Mutating a nanobody against a Mycoplasma thioredoxin family protein

The target is a thioredoxin family protein from Mycoplasma.

Target sequence: MFKQMSWKDAQAVIEKNPADHLLFLNFTTSWCGDCKMMKPIVESVANEYEHNSKITFINIDAEEAKLFREHDNKWKILKVPTMLLLQGSEILERGYEYMPTQILSNWISKKIS

Starting nanobody, numbered sequentially along the chain: EVQLVESGGGLVQPGGSLTLSCAASGFTDDDNVMAWYRQAPGKKRELVAGIDTNGGAHYMDSVKGRFTISRDNAKNSVYLQMNSLRAEDTAVYYCATLIRRGREYGLVWGQGTLVTVSS

Predicted starting complex, target first:
């Protein structure tokens, strides 16, 4: 299940994230029609892993975070939605806009176990 | 290099139907995700419909029940059947596919095909 967090709270979670723990970050905005279409897809992926303690799913408003279309940072939230998979604090995968369940699930399965 | 060629656009009256086609070539990966986007004059390009490799389809709310996305994996093609067309469906329609470059996934676009719905 996705947890909605402010960017400040998400950054605290990322900073303290154990080196072998995964974070799936979904950056959206309230006006984003593509985010609405992607919501059932990202939720399906989260439900697949809802009982798995090795991964946490977080939703962040990219405008609240002041990251949308900001180039001078590591997050590169250049479009919405942006989906990131982190291990510890390292960004392993980044996807923009339309991402199917199969690809997102494969990101995770390659790193779990 | 992946290439996408759209066809099937044209002028139709409100309530009419069109079938858009997109032929894809140049894939080096088996995971071929296909989508249709559209861009009306003065508006942002928006996702209309997507279809995954297993045939699962997703639609924007305003086209649900009117548009159907489908694929023919043997022909590397995706289709958009558009029924009950409305003036607000007037746009350039783009086929898109997902490409991985390094750790980043992003969309590659075709040149587009114009659909005009006018009485």
């Amino acid at each position: 299940m996705f947890k909605q967090m402010s960017w400040k709270d998400a950054q605290a979670v990322i900073e303290k994230n154990p080196a072998d723990h995964l974070l799936f970050l979904n950056f959206t905005t309230s006006w984003c029609g593509d985010c609405k279409m992607m919501k059932p897809i990202v939720e399906s992926v989260a439900n697949e892993y809802e009982h798995n303690s090795k991964i946490t799913f977080i939703n962040i408003d990219a405008e609240e975070a002041k990251l949308f279309r900001e180039h001078d940072n590591k997050w590169k939230i250049l479009k919405v939605p942006t989906m990131l998979l982190l291990q510890g604090s390292e960004i392993l995968e980044r996807g923009y806009e339309y991402m199917p369940t199969q690809i997102l699930s494969n990101w995770i399965s390659k790193k779990i176990s | 290099e992946v290439q996408l060629v759209e066809s099937g656009g044209g002028l139709v009256q409100p309530g009419g139907s069109l079938t858009l086609s997109c032929a894809a070539s140049g894939f080096t990966d088996d995971d071929n995700v296909m989508a249709w986007y559209r861009q009306a004059p003065g508006k942002k390009r928006e996702l209309v419909a997507g279809i995954d490799t297993n045939g699962g389809a997703h639609y924007m709310d305003s086209v649900k029940g009117r548009f159907t996305i489908s694929r023919d994996n043997a022909k590397n093609s995706v289709y958009l059947q558009m029924n009950s067309l409305r003036a607000e469906d007037t746009a350039v329609y783009y086929c898109a596919t997902l490409i991985r470059r390094g750790r980043e996934y992003g969309l590659v676009w075709g040149q587009g095909t114009l659909v005009t719905v006018s009485s």

All structures and binding outcomes here are computed predictions, not measurements.

1. Problem: Does R100G, in the binder's CDR3, push predicted affinity up or down? Solution: Down. The arginine forms a salt bridge with target E93, although it lies near the like charge of target K110. Glycine yields no reliable model of the complex, perhaps because it gives up the bridge and loosens the loop. The starting nanobody remains the working design.

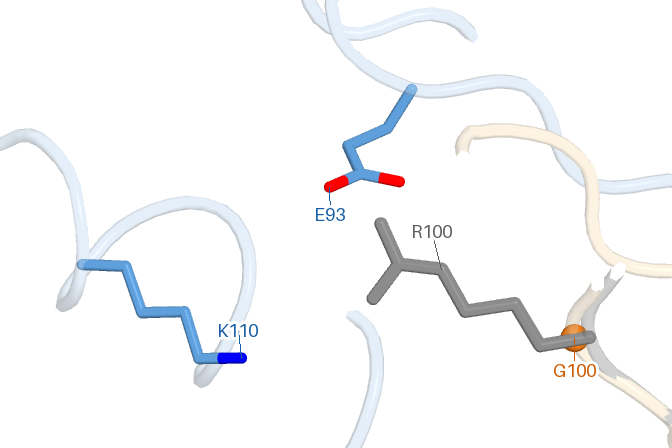
R100G near target E93 and K110, with the old side chain in gray, the new in orange and target residues in blue. These views use one predicted model apiece and draw its polar contacts as dashes; the text counts only contacts that most of the models share.

2. Problem: If the working design acquires H58P in CDR2, which way does binding move? Solution: Upward, by prediction. Histidine rests against target I41, while proline keeps that contact and also reaches target Y98. Its compact, nonpolar ring may suit this hydrophobic patch better. H58P joins the working design.

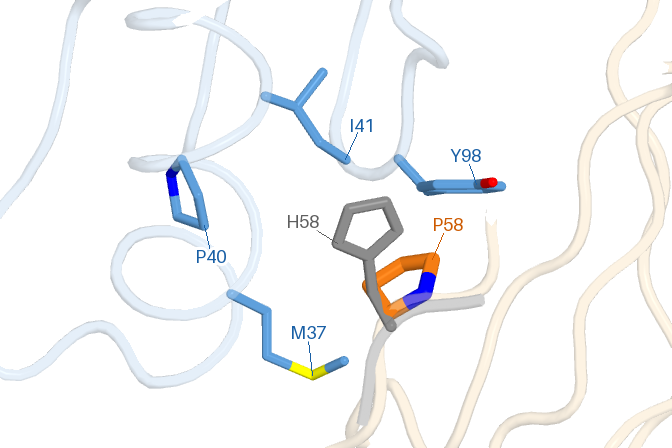
H58P beside target M37, P40, I41 and Y98.

3. Problem: Is the CDR3 variant L98F a poorer binder than the working design? Solution: Yes, it is predicted to be far poorer. Leucine nestles against target M99, and with phenylalanine the binder cannot be placed with confidence. The space may be too tight for a rigid aromatic ring, so leucine stays.

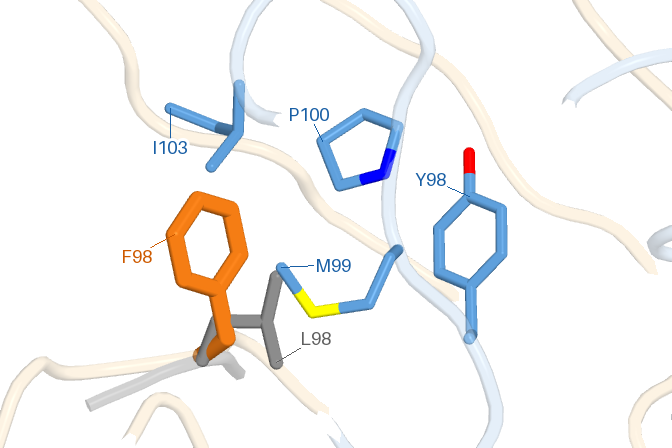
L98F among target Y98, M99, P100 and I103.

4. Problem: Briefly, what does R100Y in CDR3 do to binding? Solution: It impairs predicted binding. Tyrosine lies against target E93 and hydrogen-bonds to it, but the salt bridge is gone. Together with the glycine result, this suggests that positive charge matters here. Arginine is kept.

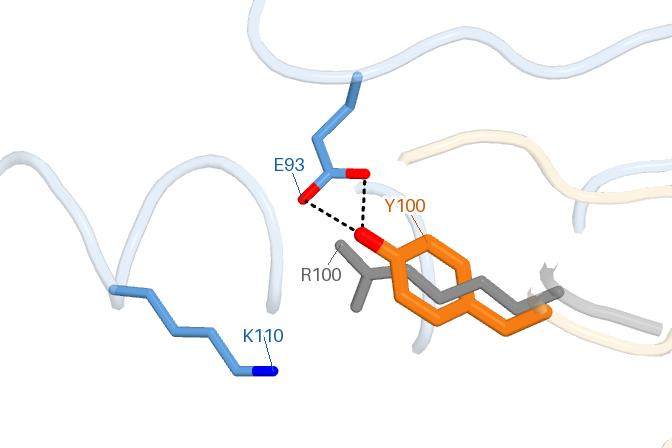
R100Y with target E93 and K110.

5. Problem: Would you expect D52F in CDR2 to raise or lower affinity? Solution: It lowers computed affinity sharply. Aspartate contacts target P100 and Q102, whereas phenylalanine contacts target Y98 and P100. Elsewhere, binder D61 loses its salt bridge to target K36, so the bulky ring may shift how the binder sits. The mutation is dropped.

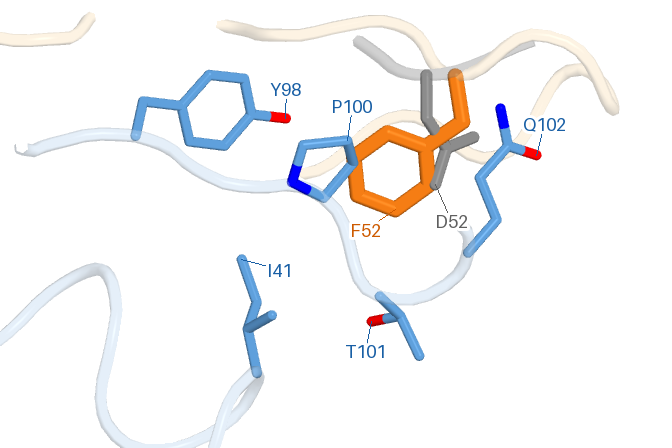
D52F near target I41, Y98, P100 and Q102.

6. Problem: Suppose CDR3 takes on E104F. Where does binding go? Solution: Downward, in the model. Glutamate forms a salt bridge with target R94 and leans on target Y96. Phenylalanine only rests against R94, and binder Y105 loses its backbone hydrogen bond to target Y96. Both losses probably contribute, and glutamate stays.

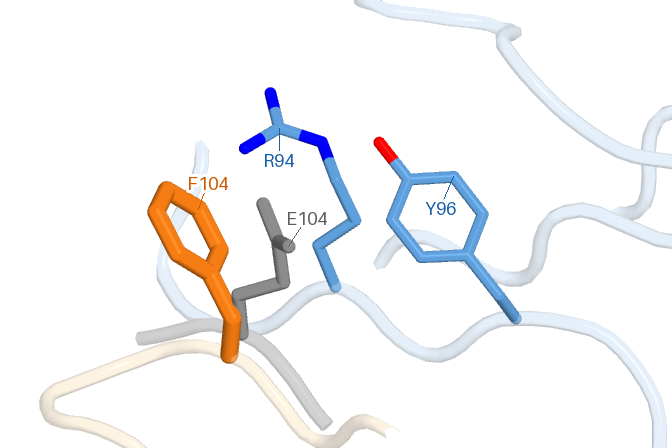
E104F beside target R94 and Y96.

7. Problem: Does the CDR3 variant R103W bind less well than the working design? Solution: Yes, its predicted binding is weaker. Arginine makes a salt bridge to target E90, a hydrogen bond to the target I91 backbone, a contact with target L92 and a backbone pairing with target R94. Tryptophan lies across target I91, E93 and R94 without those polar bonds, apparently a poor trade. Binder E104 also shifts its packing from target Y96 to R94. Arginine remains.

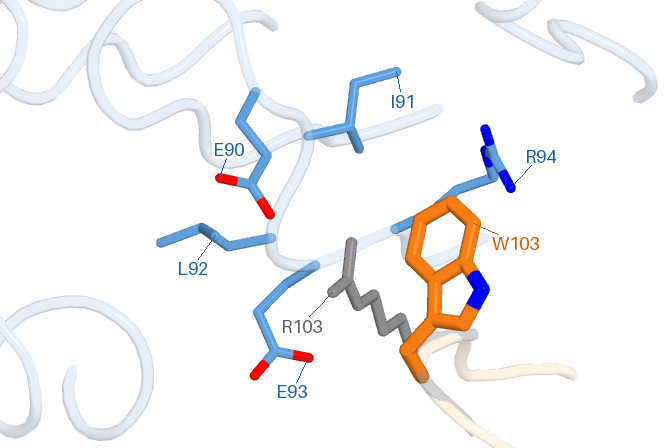
R103W along target E90, I91, L92, E93 and R94.

8. Problem: In short, how does A35D in CDR1 affect binding? Solution: It severely impairs modelled binding. Alanine sits against target Y98, and the aspartate variant has no dependable bound structure. Burying a larger, charged group against that ring is a likely cause. Alanine is retained.

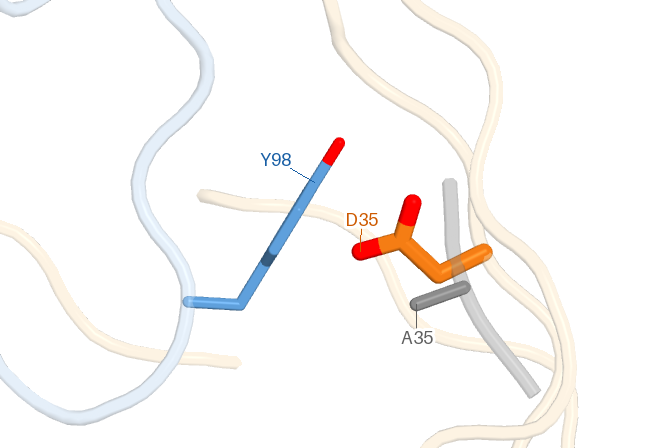
A35D next to target Y98.

9. Problem: In your view, does E104W in CDR3 send affinity up or down? Solution: Far down, as computed. Glutamate pairs with target R94 and touches target Y96, while tryptophan leaves the binder's placement uncertain. Like phenylalanine, it removes the charge, and its greater bulk may explain the greater penalty. It is not adopted.

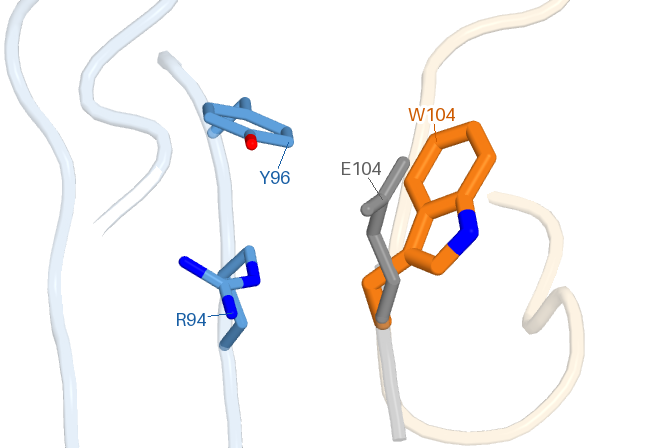
E104W with target R94 and Y96.

10. Problem: If T53S enters CDR2, which direction does binding take? Solution: Upward, according to the prediction. Threonine and serine both hydrogen-bond to target Q102, so the contacts do not explain the gain. Shedding a methyl group might let the hydroxyl settle more easily. T53S is carried forward with H58P.

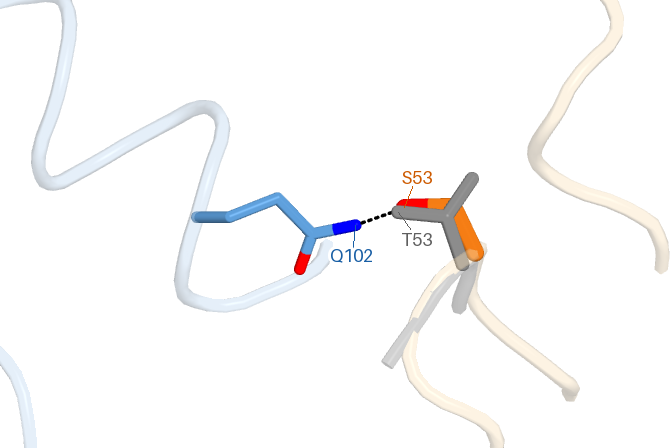
T53S beside target Q102.

11. Problem: Is the CDR2 variant Y59R a weaker binder than the working design? Solution: Yes, it is expected to be weaker. Tyrosine and arginine each only graze target M37, which leaves the decline without an evident cause at the interface. Tyrosine stays.

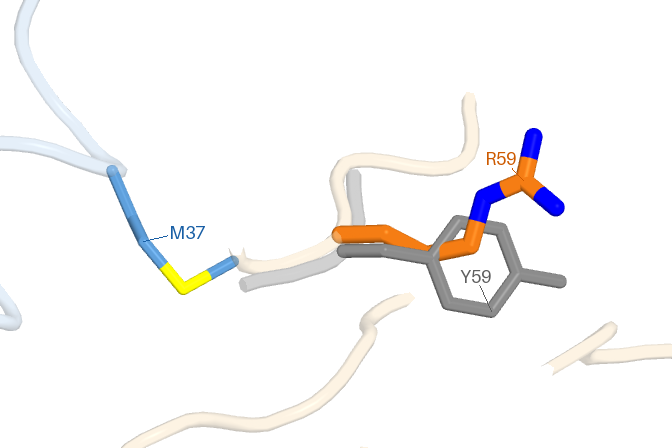
Y59R near target M37.

12. Problem: Briefly, what does V33T in CDR1 mean for binding? Solution: It improves predicted binding. Threonine is shaped much like valine and keeps its contacts with target Y98 and P100. Elsewhere, binder D31 now meets target I103 and binder L98 reaches target P100, suggesting that the loops settle more snugly. V33T joins the working design.

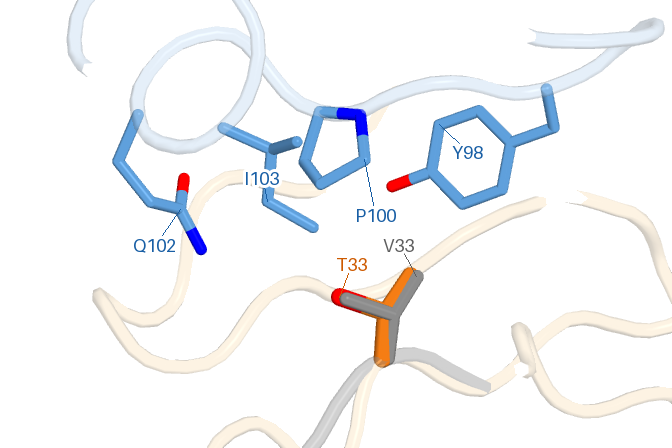
V33T among target Y98, P100, Q102 and I103.

13. Problem: Does D52N in CDR2 move affinity up or down? Solution: Down, by prediction. Both side chains rest on target P100, so the contacts offer no explanation. Since asparagine is similar in size, aspartate's charge or hydrogen-bonding pattern may matter. Aspartate is kept.

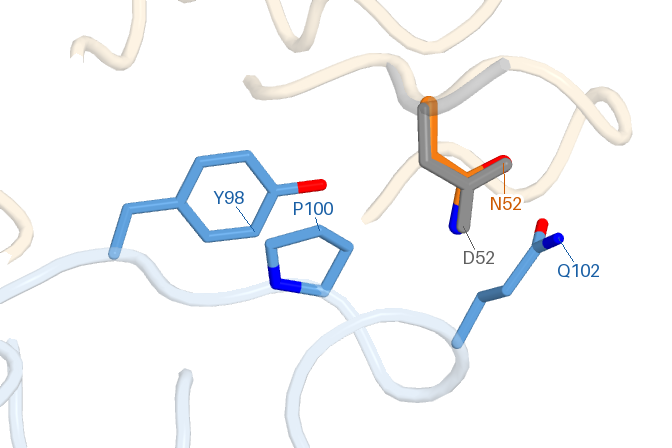
D52N near target Y98, P100 and Q102.

14. Problem: Imagine the working design with P58D in CDR2. Which way does binding shift? Solution: Downward, as modelled. Proline at this stage contacts target Y98. Aspartate touches target I41 and Y98 and hydrogen-bonds to the latter, but binder L98 loses target P100. The new bond may not repay the cost of putting charge on a hydrophobic patch. Proline stays.

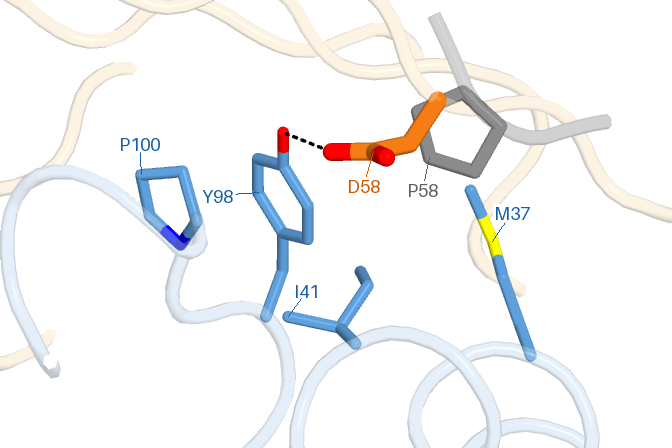
P58D beside target M37, I41, Y98 and P100.

15. Problem: Is the CDR3 variant Y105F a poorer binder than the working design? Solution: No, it is predicted to be about equivalent. Either residue pairs its backbone with target R94 and Y96 and sets its ring against target M99, I103 and W107. The hydroxyl appears dispensable, but with no clear gain, tyrosine remains.

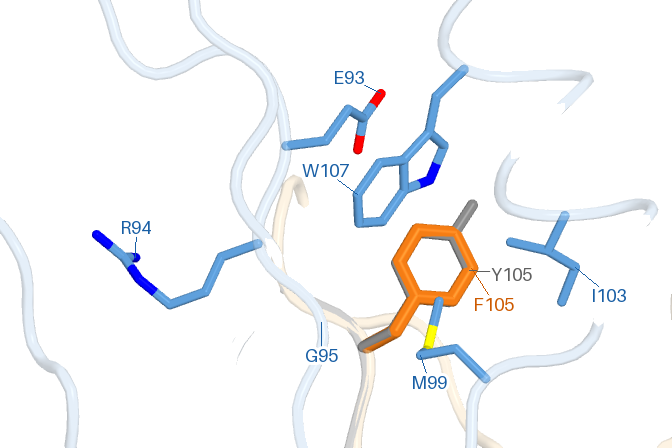
Y105F among target R94, M99, I103 and W107.

16. Problem: What is the effect of I51M in CDR2? Solution: It impairs computed binding. Isoleucine by now only brushes target Y98. Methionine makes a backbone hydrogen bond to it, and binder D61 regains its salt bridge with target K36. These gains do not account for the decline, and isoleucine is retained.

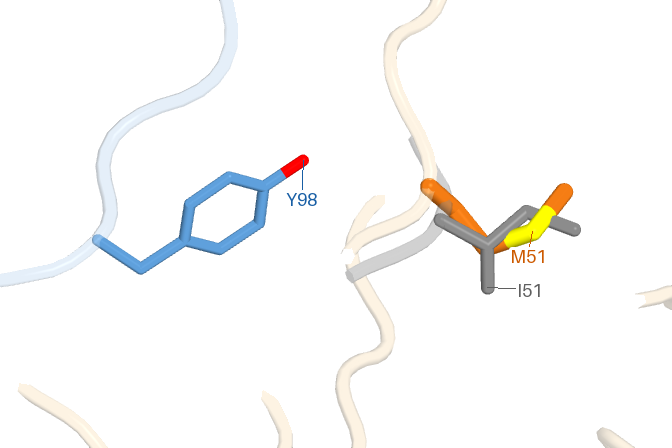
I51M next to target Y98.

17. Problem: Would you say D52T in CDR2 raises or lowers affinity? Solution: It lowers predicted affinity greatly. Threonine preserves the contact with target P100, while binder D31 parts from target I103. That seems too little to explain so large a drop; aspartate may support a loop shape that none of its replacements maintains. Aspartate stays.

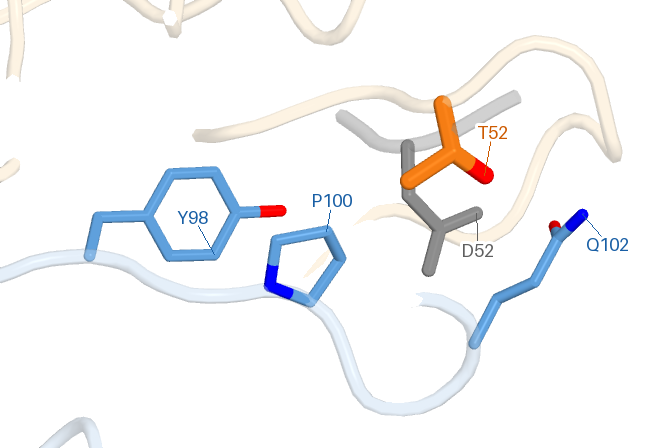
D52T with target Y98, P100 and Q102.

18. Problem: If P58H restores the original CDR2 histidine, where does binding go? Solution: Steeply downward, in the model. Histidine touches target I41 in place of Y98. Binder D31 loses target I103, and binder D52 and L98 both lose target P100. Proline therefore seems to help seat all three loops, and it is kept.

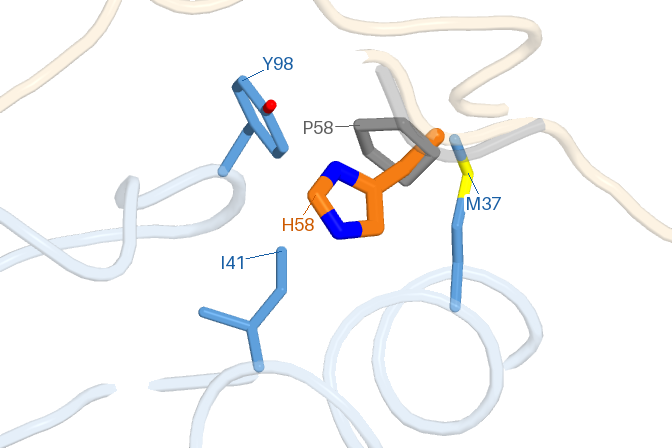
P58H beside target M37, I41 and Y98.

19. Problem: Does the CDR3 variant R103V bind more weakly than the working design? Solution: Yes, it is predicted to. Valine preserves the contact with target L92 and the backbone pairing with target R94, but loses the salt bridge to target E90 and the hydrogen bond to the target I91 backbone. As with tryptophan, this points to the value of arginine's charged tip. Arginine stays.

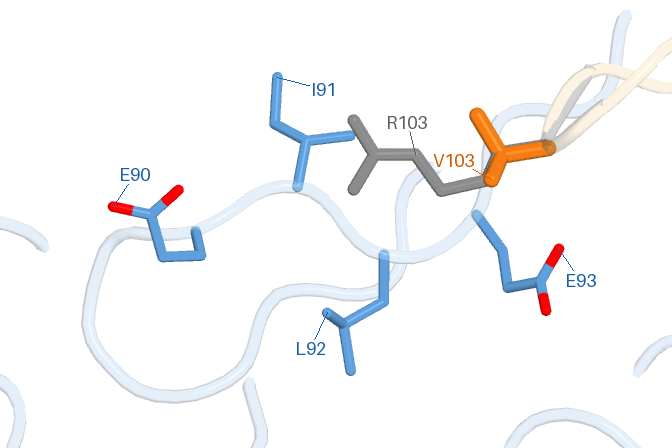
R103V along target E90, I91, L92 and E93.

The best design overall is V33T+T53S+H58P. It is predicted to bind far better than the starting nanobody, and its interface is modelled with confidence.

Final sequence: EVQLVESGGGLVQPGGSLTLSCAASGFTDDDNTMAWYRQAPGKKRELVAGIDSNGGAPYMDSVKGRFTISRDNAKNSVYLQMNSLRAEDTAVYYCATLIRRGREYGLVWGQGTLVTVSS

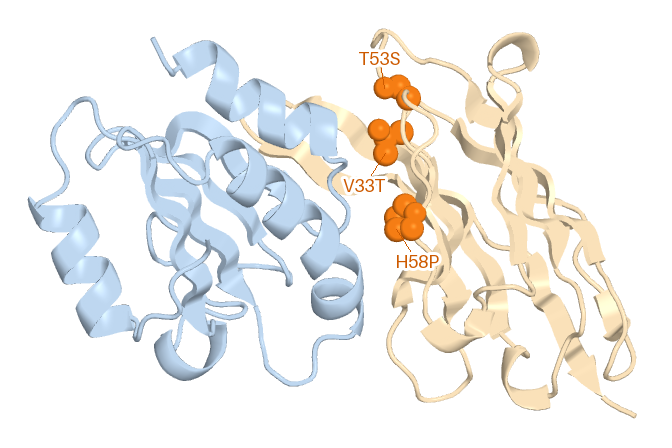
The whole final complex, with the target in pale blue, the binder in pale orange and the side chains of V33T+T53S+H58P as orange spheres.

The predictions favor a CDR3 that pairs its backbone with the target strand from E90 to Y96 and complements its charges. Binder R100 meets target E93, binder R103 meets target E90, and binder E104 meets target R94. Every uncharged replacement tried at these positions weakens predicted binding. Beside them, binder position 105 can be tyrosine or phenylalanine, covering target M99, I103 and W107, while binder position 98 does better with leucine than with phenylalanine.

Around target Y98, P100 and Q102, the predictions favor compact binder side chains: threonine at 33, alanine at 35, aspartate at 52, serine at 53 and proline at 58. The binder's framework residues K44, L47 and M60 extend the interface over target W31, D34 and M37, though no variant tests them.

The changes to avoid in the binder, by these predictions, are aromatic bulk at 52, 98, 100, 103 or 104, aspartate at 35 or 58, histidine at 58, and even similarly sized substitutes for D52. Binder I51 and Y59 are also preferred over the replacements tried, despite having little contact with the target.